The target is a rosid (+)-neomenthol dehydrogenase, or possibly one domain of it: MQPSGDQVWAEIGTQNYEMAEQCVKTNYYGARGMAEALAPLLQLSDSPRIVNVTSVLGLLKNIPNEWAKGLLDDVENLNEDRLDEVLNEFLKDFKEDLLESKGWPTYLSAYVVAKAAMSAYTRILAKKYPSFRVNCLCPGYCKTDITTNTGVFTAAEGAENAVRLALLSDGGPSGCFFYQKQKLPCF

The starting binder is a nanobody, numbered sequentially rather than by an antibody scheme: QVQLVESVGGLVQPGDSLRLSCAASGPHFDFLHMAWFRQVPGKEREFVSHIDQVAMTRYADSVEGRFTISRDSAKRTVYLQMNTLAPEDTAAYYCAAAGPFIAYPSRPEDYDSWGQGTLVTVSS

Co-folded model of the target and the binder:
């Protein structure tokens, strides 16, 4: 089995606190930093688009912690400071070995929480930049060689899903979670 | 590795319905792709149905419209409801699971864990 970069980070992030912190940095803060740096340039475009890479593993149903779930789902009051608060609380509880007792995911924990934060950040950006089309995508991966007759996605097909969102018409969706080619009904 | 245990199959008449269940053990059921395959002696395992982590479903052409796959997170169980059974549906049915980092597992080699199989016979 050849693991994807996401799979490597997901597995590493459960090993210890330092790796969990690095997983959050890589899967959330890195992408946030890119979006923050590029947004002024995107405002000059006739058709600004942001596609944030996320995961269905980061769906809110996978975060039992009611405080975190409620905060991440509260689009009206959601902002970057509130996301930082969730991530800091997660990392604190990870460090203190309180993930299970505090209701955090225990399988692939840092990856799940970081991707949930990335999905929530997409909603923040969509609200902040109403003229942009801002969406998040879980593009899908394949563990094995692929033939077209099996329907298994290639790496090229995963990239094609991202390109499709980047080329949406001005009236297209924004603030949405896409899984492969389909818009999901909830976060 | 996930441990998978199928329900007892059965002998039924053409046109009957039968529901199979597959209990999964392990802490991460909600992160797994789940599927059903079937096998007639002397032939390779044949894809029947798949359900992913967001309950999106796929079916082999031969069963679409007649079979329904579903999953129950609380019971850590996947089901196959088989309606309008015909003699060509006679096979050993297997529950299978694959890890989360694959988009569209459809071949037996895409699956990491397998049940023991359960026989469904539709009389001819």
């Amino acid at each position: 089995m050849q693991p994807s970069g996401d799979q490597v980070w997901a597995e590493i992030g459960t090993q210890n606190y330092e790796m969990a912190e690095q997983c959050v940095k890589t899967n959330y803060y890195g992408a946030r930093g890119m979006a923050e740096a590029l947004a002024p340039l995107l405002q000059l475009s006739d058709s600004p688009r942001i596609v944030n890479v996320t995961s269905v593993l980061g769906l809110l149903k996978n975060i039992p912690n009611e405080w975190a779930k409620g905060l991440l789902d509260d689009v009206e009051n959601l902002n970057e400071d509130r996301l930082d608060e969730v991530l800091n609380e997660f990392l604190k509880d990870f460090k203190e070995d309180l993930l299970e007792s505090k209701g955090w995911p225990t399988y692939l924990s840092a990856y799940v929480v970081a991707k949930a934060a990335m999905s929530a950040y997409t909603r923040i950006l969509a609200k902040k930049y109403p003229s942009f089309r801002v969406n998040c995508l879980c593009p899908g991966y394949c563990k094995t060689d692929i033939t077209t007759n099996t329907g298994v996605f290639t790496a090229a097909e995963g990239a094609e899903n991202a390109v499709r969102l980047a080329l949406l018409s001005d009236g297209g969706p924004s603030g949405c979670f896409f899984y492969q080619k389909q818009k999901l009904p909830c976060f | 590795q996930v441990q998978l245990v199928e329900s007892v199959g059965g002998l039924v008449q053409p046109g009957d319905s039968l529901r199979l269940s597959c209990a999964a053990s392990g802490p991460h059921f909600d992160f797994l792709h789940m599927a059903w395959f079937r096998q007639v002696p002397g032939k390779e395992r044949e894809f029947v149905s798949h359900i992913d982590q967001v309950a999106m479903t796929r079916y082999a052409d031969s069963v679409e419209g007649r079979f329904t796959i579903s999953r129950d997170s609380a019971k850590r169980t996947v089901y196959l409801q088989m309606n309008t059974l015909a003699p060509e549906d006679t096979a050993a049915y297997y529950c299978a699971a694959a890890g989360p980092f694959i988009a569209y597992p459809s071949r037996p080699e895409d699956y990491d864990s397998w049940g023991q199989g359960t026989l469904v016979t539709v009389s001819s």

On the target, Leu57, Tyr107, Leu108, Tyr111 and Val112 form a largely hydrophobic patch that meets the binder's CDR1 and CDR3. The target loop from Gly140 to Thr144 lies beside CDR3, while target Val56, Tyr179 and Gln182 face CDR2. All structures and binding effects here are inferred by computation, not observed. Each mutant is built on and compared with the reference, the best design so far.

The first change is Phe31Asp in CDR1, where the phenylalanine rests against target Leu57, Asn62, Tyr107 and Val112. Should the binder carry it, its predicted affinity falls sharply. No reliable bound arrangement emerges, probably because a short, charged side chain is a poor substitute for a ring in these greasy surroundings.

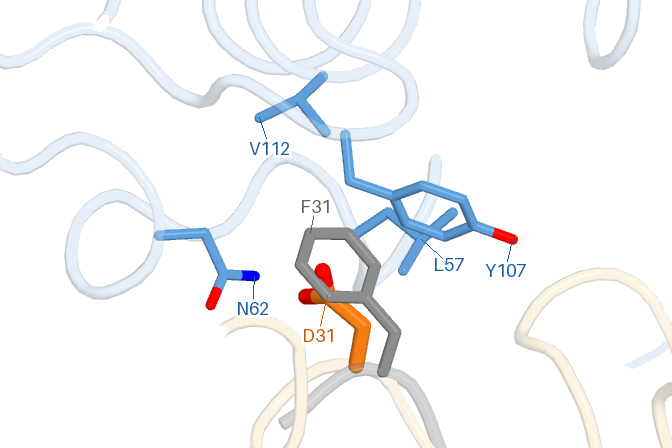
Phe31Asp beside target Leu57, Asn62, Tyr107 and Val112, with the old side chain gray, the new one orange and target residues blue. In every panel, a dashed line is a polar contact in that particular model; the description keeps to bonds found in a majority of the models.

Phe31Lys replaces the same ring, and comes with Tyr104Arg at a CDR3 position that only grazes target Tyr141. This mutant's binding is predicted to be much weaker than the reference's. It cannot be placed on the target with confidence. Burying a charge at binder position 31 may be costly, though the arginine could contribute.

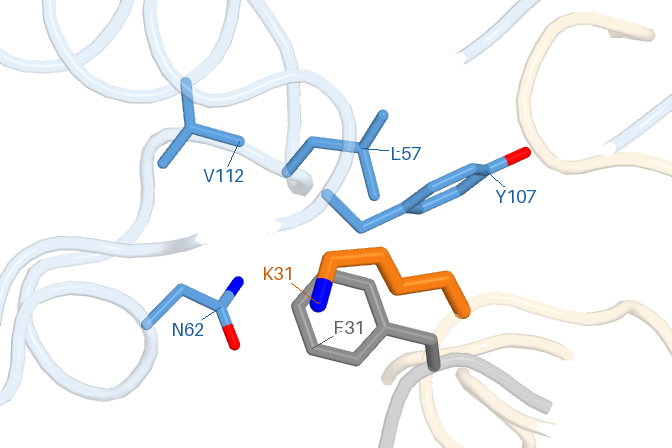
Phe31Lys with target Leu57, Asn62, Tyr107 and Val112.

Pro100Glu and Ala103Arg both alter CDR3. The proline touches target Leu57, while the alanine lies against target Gly140 and Tyr141, sharing a backbone hydrogen bond with the latter. The bottom line on this pair is essentially unchanged predicted binding, so the reference stays. The glutamate contacts target Leu57, Tyr107 and Leu108 and hydrogen-bonds to that tyrosine; the arginine trades the alanine's contacts for target Cys142. Gains and losses may cancel.

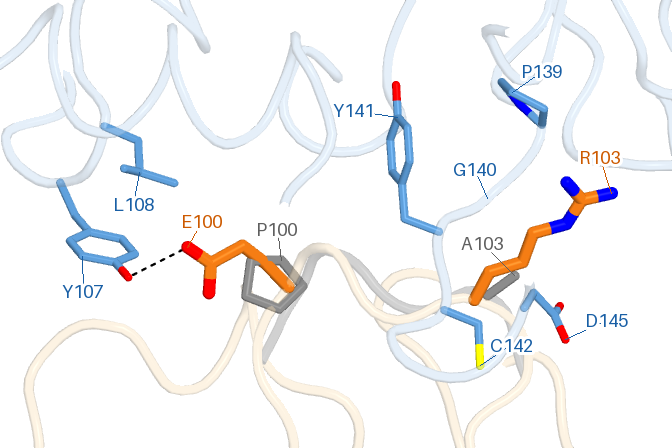
Ala103Arg and Pro100Glu with target Tyr107, Leu108, Gly140, Tyr141 and Cys142.

Next come Phe31Tyr, Gln53Phe and Ser106Thr. In the binder, Phe31 sits on the hydrophobic patch, Gln53 makes a backbone hydrogen bond with target Lys61, and Ser106 has no stable contact. With these changes, affinity is expected to drop steeply. There is no convincing complex to inspect. The added hydroxyl at position 31 might fit badly, but its effect is not isolated.

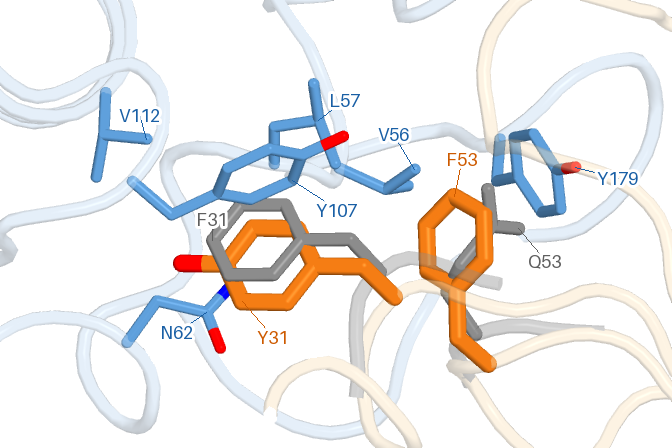
Phe31Tyr and Gln53Phe with target Val56, Leu57, Asn62, Tyr107, Val112 and Tyr179.

Tyr104His and Pro105Phe replace a tyrosine that brushes target Tyr141 and a proline with no lasting contact. Binding of this mutant is modelled as stronger, and it becomes the reference. The histidine still only brushes Tyr141, and the phenylalanine finds no steady partner. The binder shifts, however: its His33 meets target Tyr141 and its Gln53 meets target Leu57, while its Ile102 leaves target Lys143. The benefit thus looks indirect, perhaps arising from a reshaped CDR3.

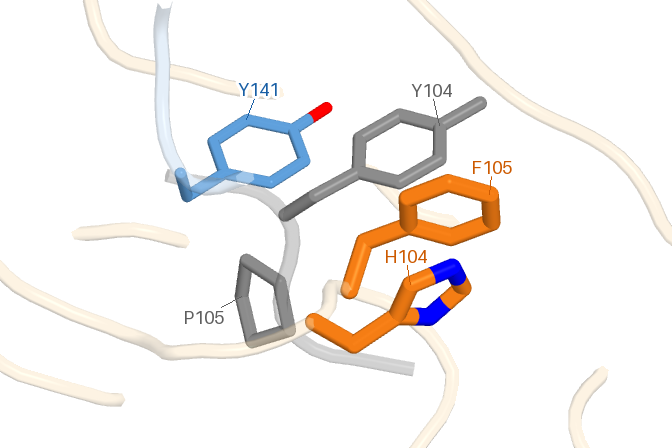
Tyr104His and Pro105Phe near target Tyr141, with the old binder laid onto the new pose.

His33Asn changes the CDR1 residue that now leans on target Tyr141. The bottom line is predicted binding about the same, and the histidine is kept. The asparagine has no persistent contact, which suggests that this particular touch on Tyr141 is worth little.

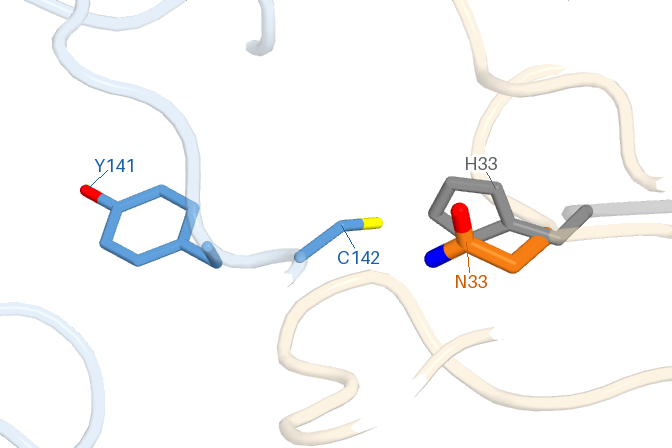
His33Asn with target Tyr141 and Cys142.

Phe31Thr puts a small, branched residue in place of the ring contacting target Leu57, Asn62, Tyr107 and Val112. Should the binder carry it, computed affinity falls. Threonine keeps only Leu57 and Tyr107, and the binder moves, taking its Gln53 off target Leu57. The side chain seems too small to span the patch.

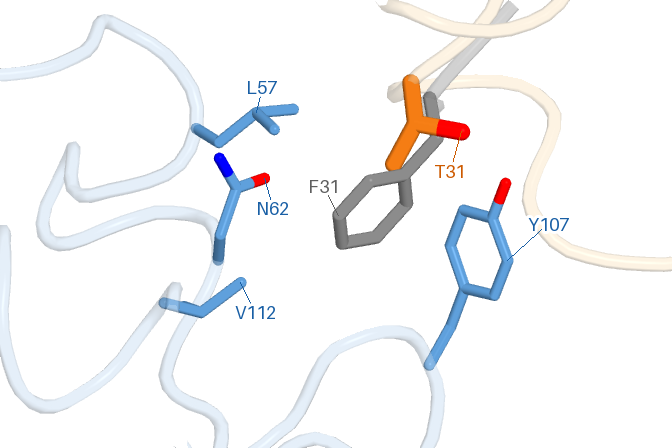
Phe31Thr with target Leu57, Asn62, Tyr107 and Val112.

Phe31His exchanges that ring on the patch for a smaller, polar one, while Ala103Gly trims a residue now only skimming target Tyr141, Cys142 and Lys143. This mutant is predicted to bind far more weakly than the reference. No dependable pose is found. Histidine may be too polar here, and glycine may loosen CDR3.

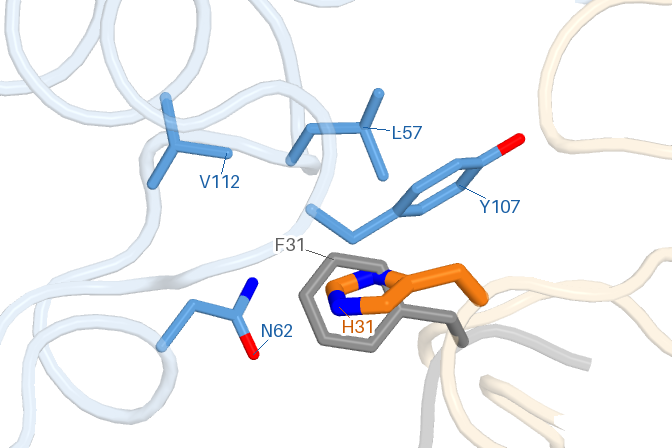
Phe31His with target Leu57, Asn62, Tyr107 and Val112.

His28Val, Phe101Tyr and Ala103Ser come together. The histidine touches target Tyr107, the phenylalanine rests on target Leu57, Leu108 and Tyr111, and the alanine skims the target's Tyr141 loop. The net result is poorer predicted binding. Valine keeps target Tyr107 and adds Trp9, and serine stays marginal, but the new tyrosine moves over to target Lys143 and Ile146. Its departure from the hydrophobic patch is a plausible cause, though not a proven one.

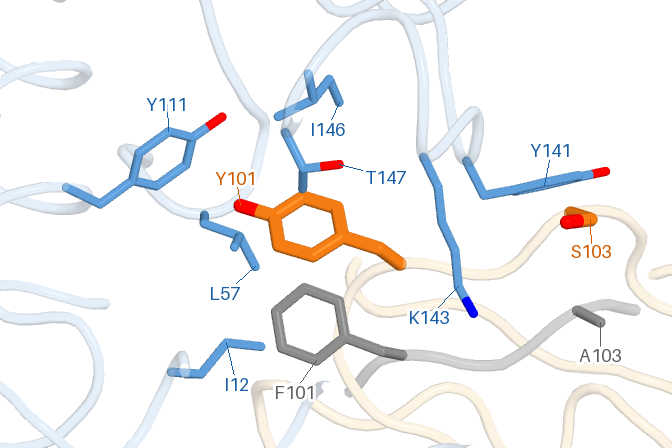
Phe101Tyr and Ala103Ser with target Leu57, Tyr111, Tyr141, Lys143 and Ile146.

Phe31Val offers a small hydrophobic residue where the ring touches target Leu57, Asn62, Tyr107 and Val112. With valine there, affinity is predicted to fall a long way. Only the Tyr107 contact survives, so hydrophobicity without reach appears insufficient. Threonine's milder loss may reflect its keeping Leu57 as well.

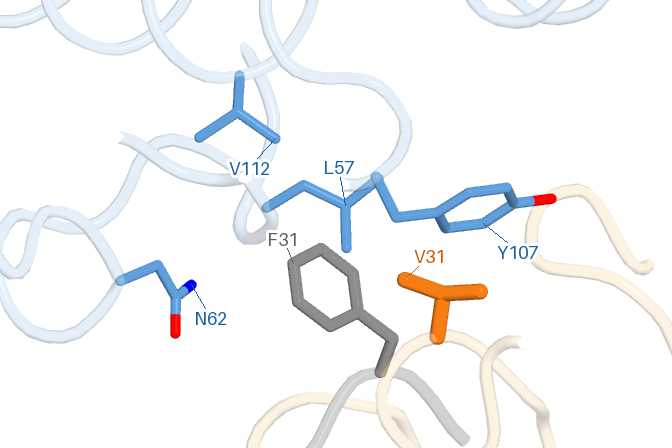
Phe31Val with target Leu57, Asn62, Tyr107 and Val112.

In CDR2, Met56Phe replaces a methionine lying against target Tyr179 and Gln182. This mutant's computed binding is stronger than the reference's, and the change is carried forward. Phenylalanine retains both contacts and adds target Gln180 and Leu184. A broad, rigid ring probably covers this surface better than a flexible chain.

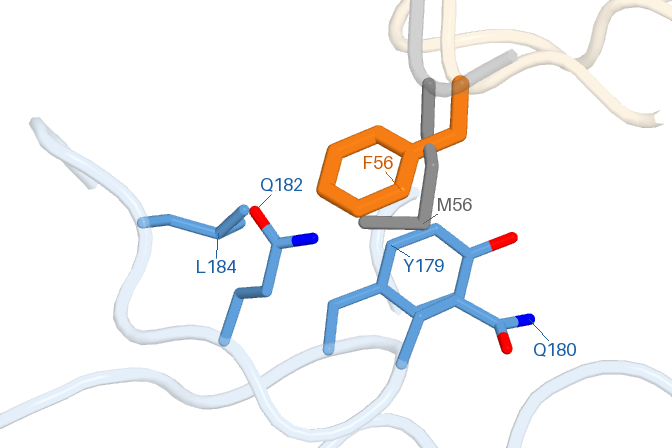
Met56Phe with target Tyr179, Gln180, Gln182 and Leu184.

Phe56His alters that same ring, alongside Pro100Ile and Phe101Trp. The proline now contacts target Leu57, Tyr107 and Leu108, and binder Phe101 contacts target Asp6, Gln7, Ala10, Leu57 and Tyr111. The bottom line on the trio is much poorer predicted binding. With no trustworthy complex, the cause is uncertain: the bulkier CDR3 residues may crowd the patch, or histidine may pack less well in CDR2.

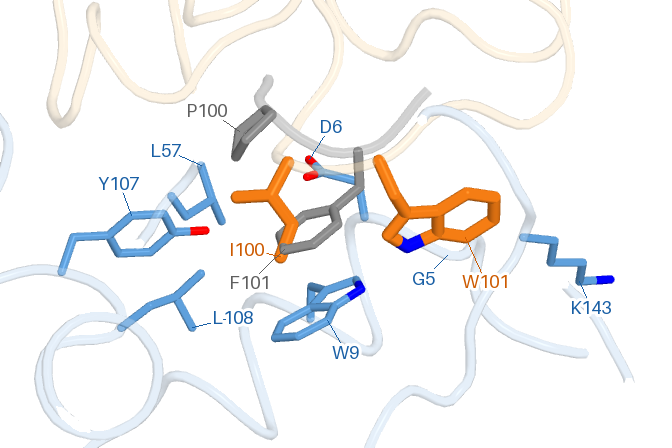
Phe101Trp and Pro100Ile with target Asp6, Trp9, Leu57, Tyr107 and Leu108.

Asp52Val and Asp110Tyr replace two binder aspartates. The first lies against target Tyr179 and hydrogen-bonds to it; the second hardly reaches target Met1. Should the binder carry both changes, its expected affinity drops heavily. No pose is well defined. Valine cannot supply the side-chain hydrogen bond, which may matter, but the tyrosine could also be responsible.

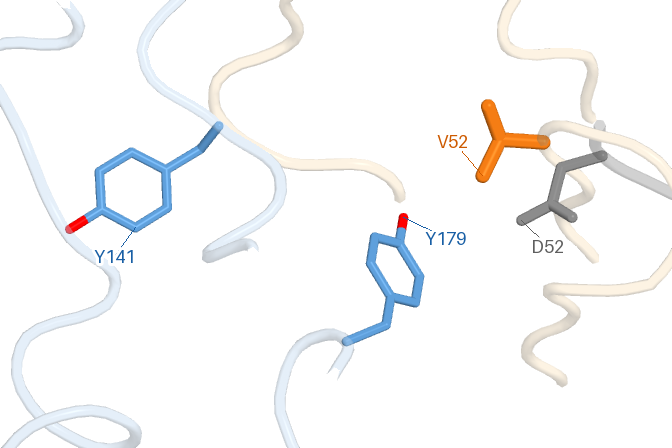
Asp52Val with target Tyr141 and Tyr179.

Ser106Asp, Arg107Tyr and Pro108Leu rewrite a stretch of CDR3 that has no steady hold on the target. This mutant is predicted to bind more strongly, and becomes the reference. The aspartate lies against target Lys143 and Thr144, hydrogen-bonding to both the backbone and side chain of Thr144. The new tyrosine also touches Thr144, while the leucine has no regular partner. Elsewhere, binder Asp52 gains packing and a hydrogen bond with target Tyr141, and binder Ala103 pairs backbone to backbone with target Cys142. A longer grip on this loop is the likely explanation, and an acid should suit the nearby lysine, but the three changes share the credit.

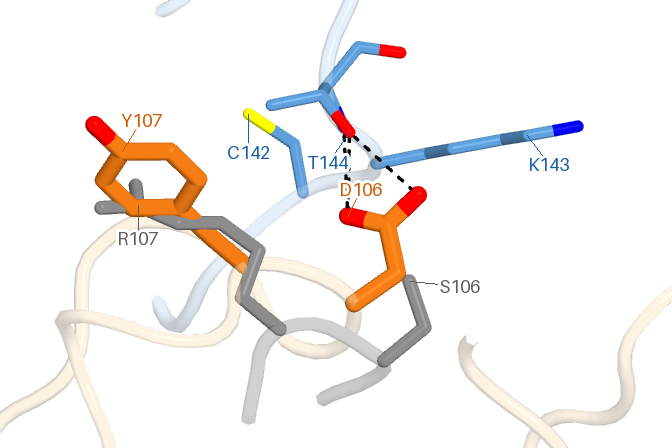
Arg107Tyr and Ser106Asp with target Cys142, Lys143 and Thr144.

His28Thr, Phe31Ile and Pro100Glu all replace residues touching target Tyr107, with the phenylalanine and proline also covering target Leu57 and other parts of the patch. The upshot is far poorer predicted binding. The mutant has no credible docked position. Since Pro100Glu was tolerated in an earlier combination, suspicion falls more on losing the ring, although the threonine may contribute.

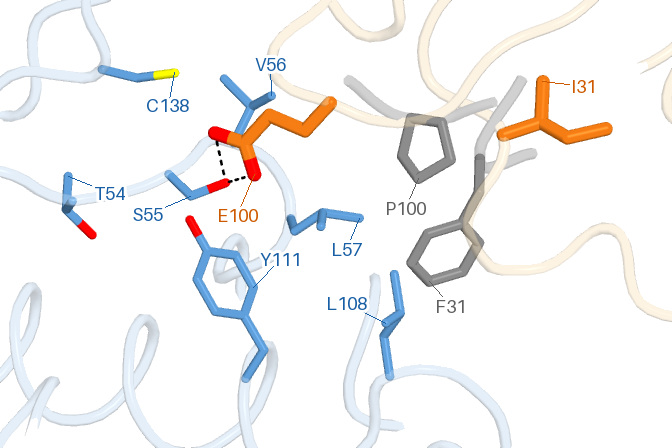
Pro100Glu and Phe31Ile with target Val56, Leu57, Leu108 and Tyr111.

Ile102Tyr and His104Trp enlarge two CDR3 residues, the first touching target Tyr141 and the second now lying along target Cys142, Lys143 and Thr144. If the binder carries both, modelled affinity falls sharply. The tyrosine contacts target Gln7 instead, and the tryptophan covers target Tyr141 to Lys143. Binder His50 and Asp52 both lose target Tyr141, hydrogen bond included, so the added bulk may disturb CDR2's hold on that ring.

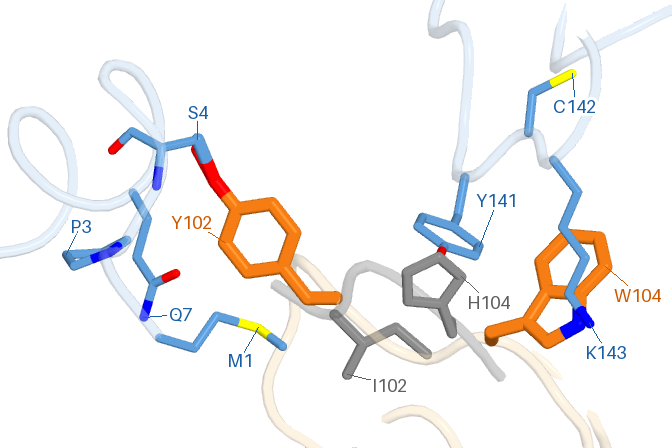
His104Trp and Ile102Tyr with target Gln7, Tyr141, Cys142 and Lys143.

Phe56Ile, Ile102Pro and Asp110Tyr replace the ring on target Tyr179, Gln180 and Gln182, the isoleucine on target Tyr141, and the aspartate grazing target Met1. Predicted binding for this mutant is much weaker than the reference's. The new isoleucine keeps only Tyr179, the proline touches target Gly140 and Tyr141, and the tyrosine has no stable contact. The binder shifts, its Asp52 losing target Tyr141 and its Gln53 losing target Leu57. Reduced CDR2 packing and a constrained CDR3 backbone could both play a part.

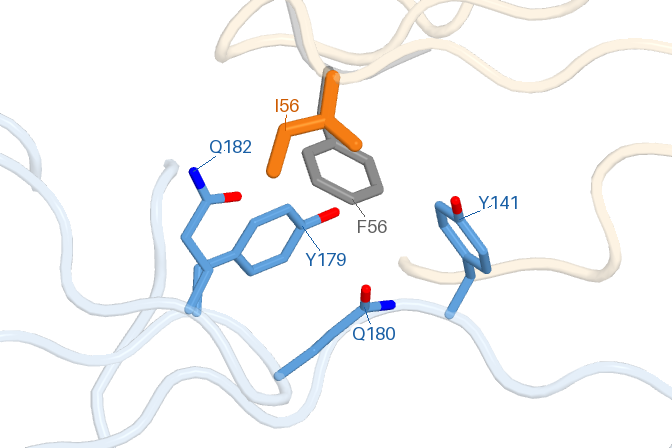
Phe56Ile with target Tyr141, Tyr179, Gln180 and Gln182.

The best design overall carries Met56Phe, Tyr104His, Pro105Phe, Ser106Asp, Arg107Tyr and Pro108Leu. Its interface is confidently modelled, and it is predicted to bind far better than the starting nanobody. Its sequence is: QVQLVESVGGLVQPGDSLRLSCAASGPHFDFLHMAWFRQVPGKEREFVSHIDQVAFTRYADSVEGRFTISRDSAKRTVYLQMNTLAPEDTAAYYCAAAGPFIAHFDYLEDYDSWGQGTLVTVSS

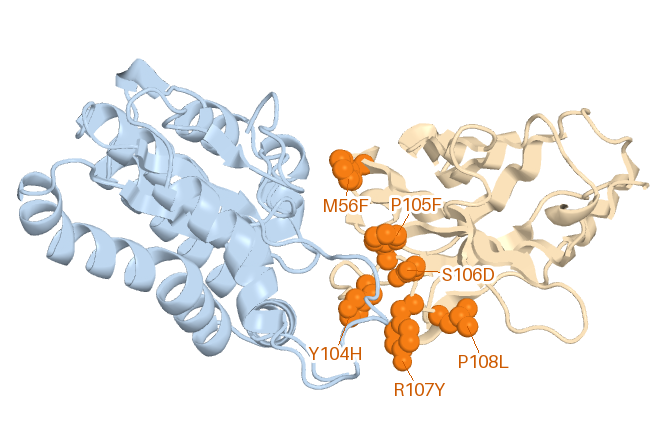
The whole final complex, with the target pale blue, the binder pale orange and side chains that differ from the start as orange spheres.

The predictions favor a binder that covers the hydrophobic patch around target Leu57 with Phe31 and Phe101, supported by its His28 and Pro100. The case for Phe31 is clearest: aspartate, threonine and valine each lower predicted affinity alone, and every combination replacing it also fares badly. The case for Phe101 rests on its contacts and on combined changes.

In CDR2, they favor phenylalanine over methionine at position 56, against target Tyr179, Gln180 and Gln182, and probably an aspartate at 52 to hydrogen-bond with target Tyr141 and Tyr179. Along target Tyr141 to Thr144, the favored CDR3 packs through Ile102, His104, Phe105 and Tyr107, pairs the backbones of Ala103 and Phe105 with target Cys142, and offers Asp106 to target Thr144. That arrangement is supported as a group rather than residue by residue.

The predictions argue against small or charged side chains at binder position 31 and, less firmly, against tyrosine or tryptophan at 101, added bulk at 102 and 104 together, and changes that pull binder Asp52 away from the two target tyrosines.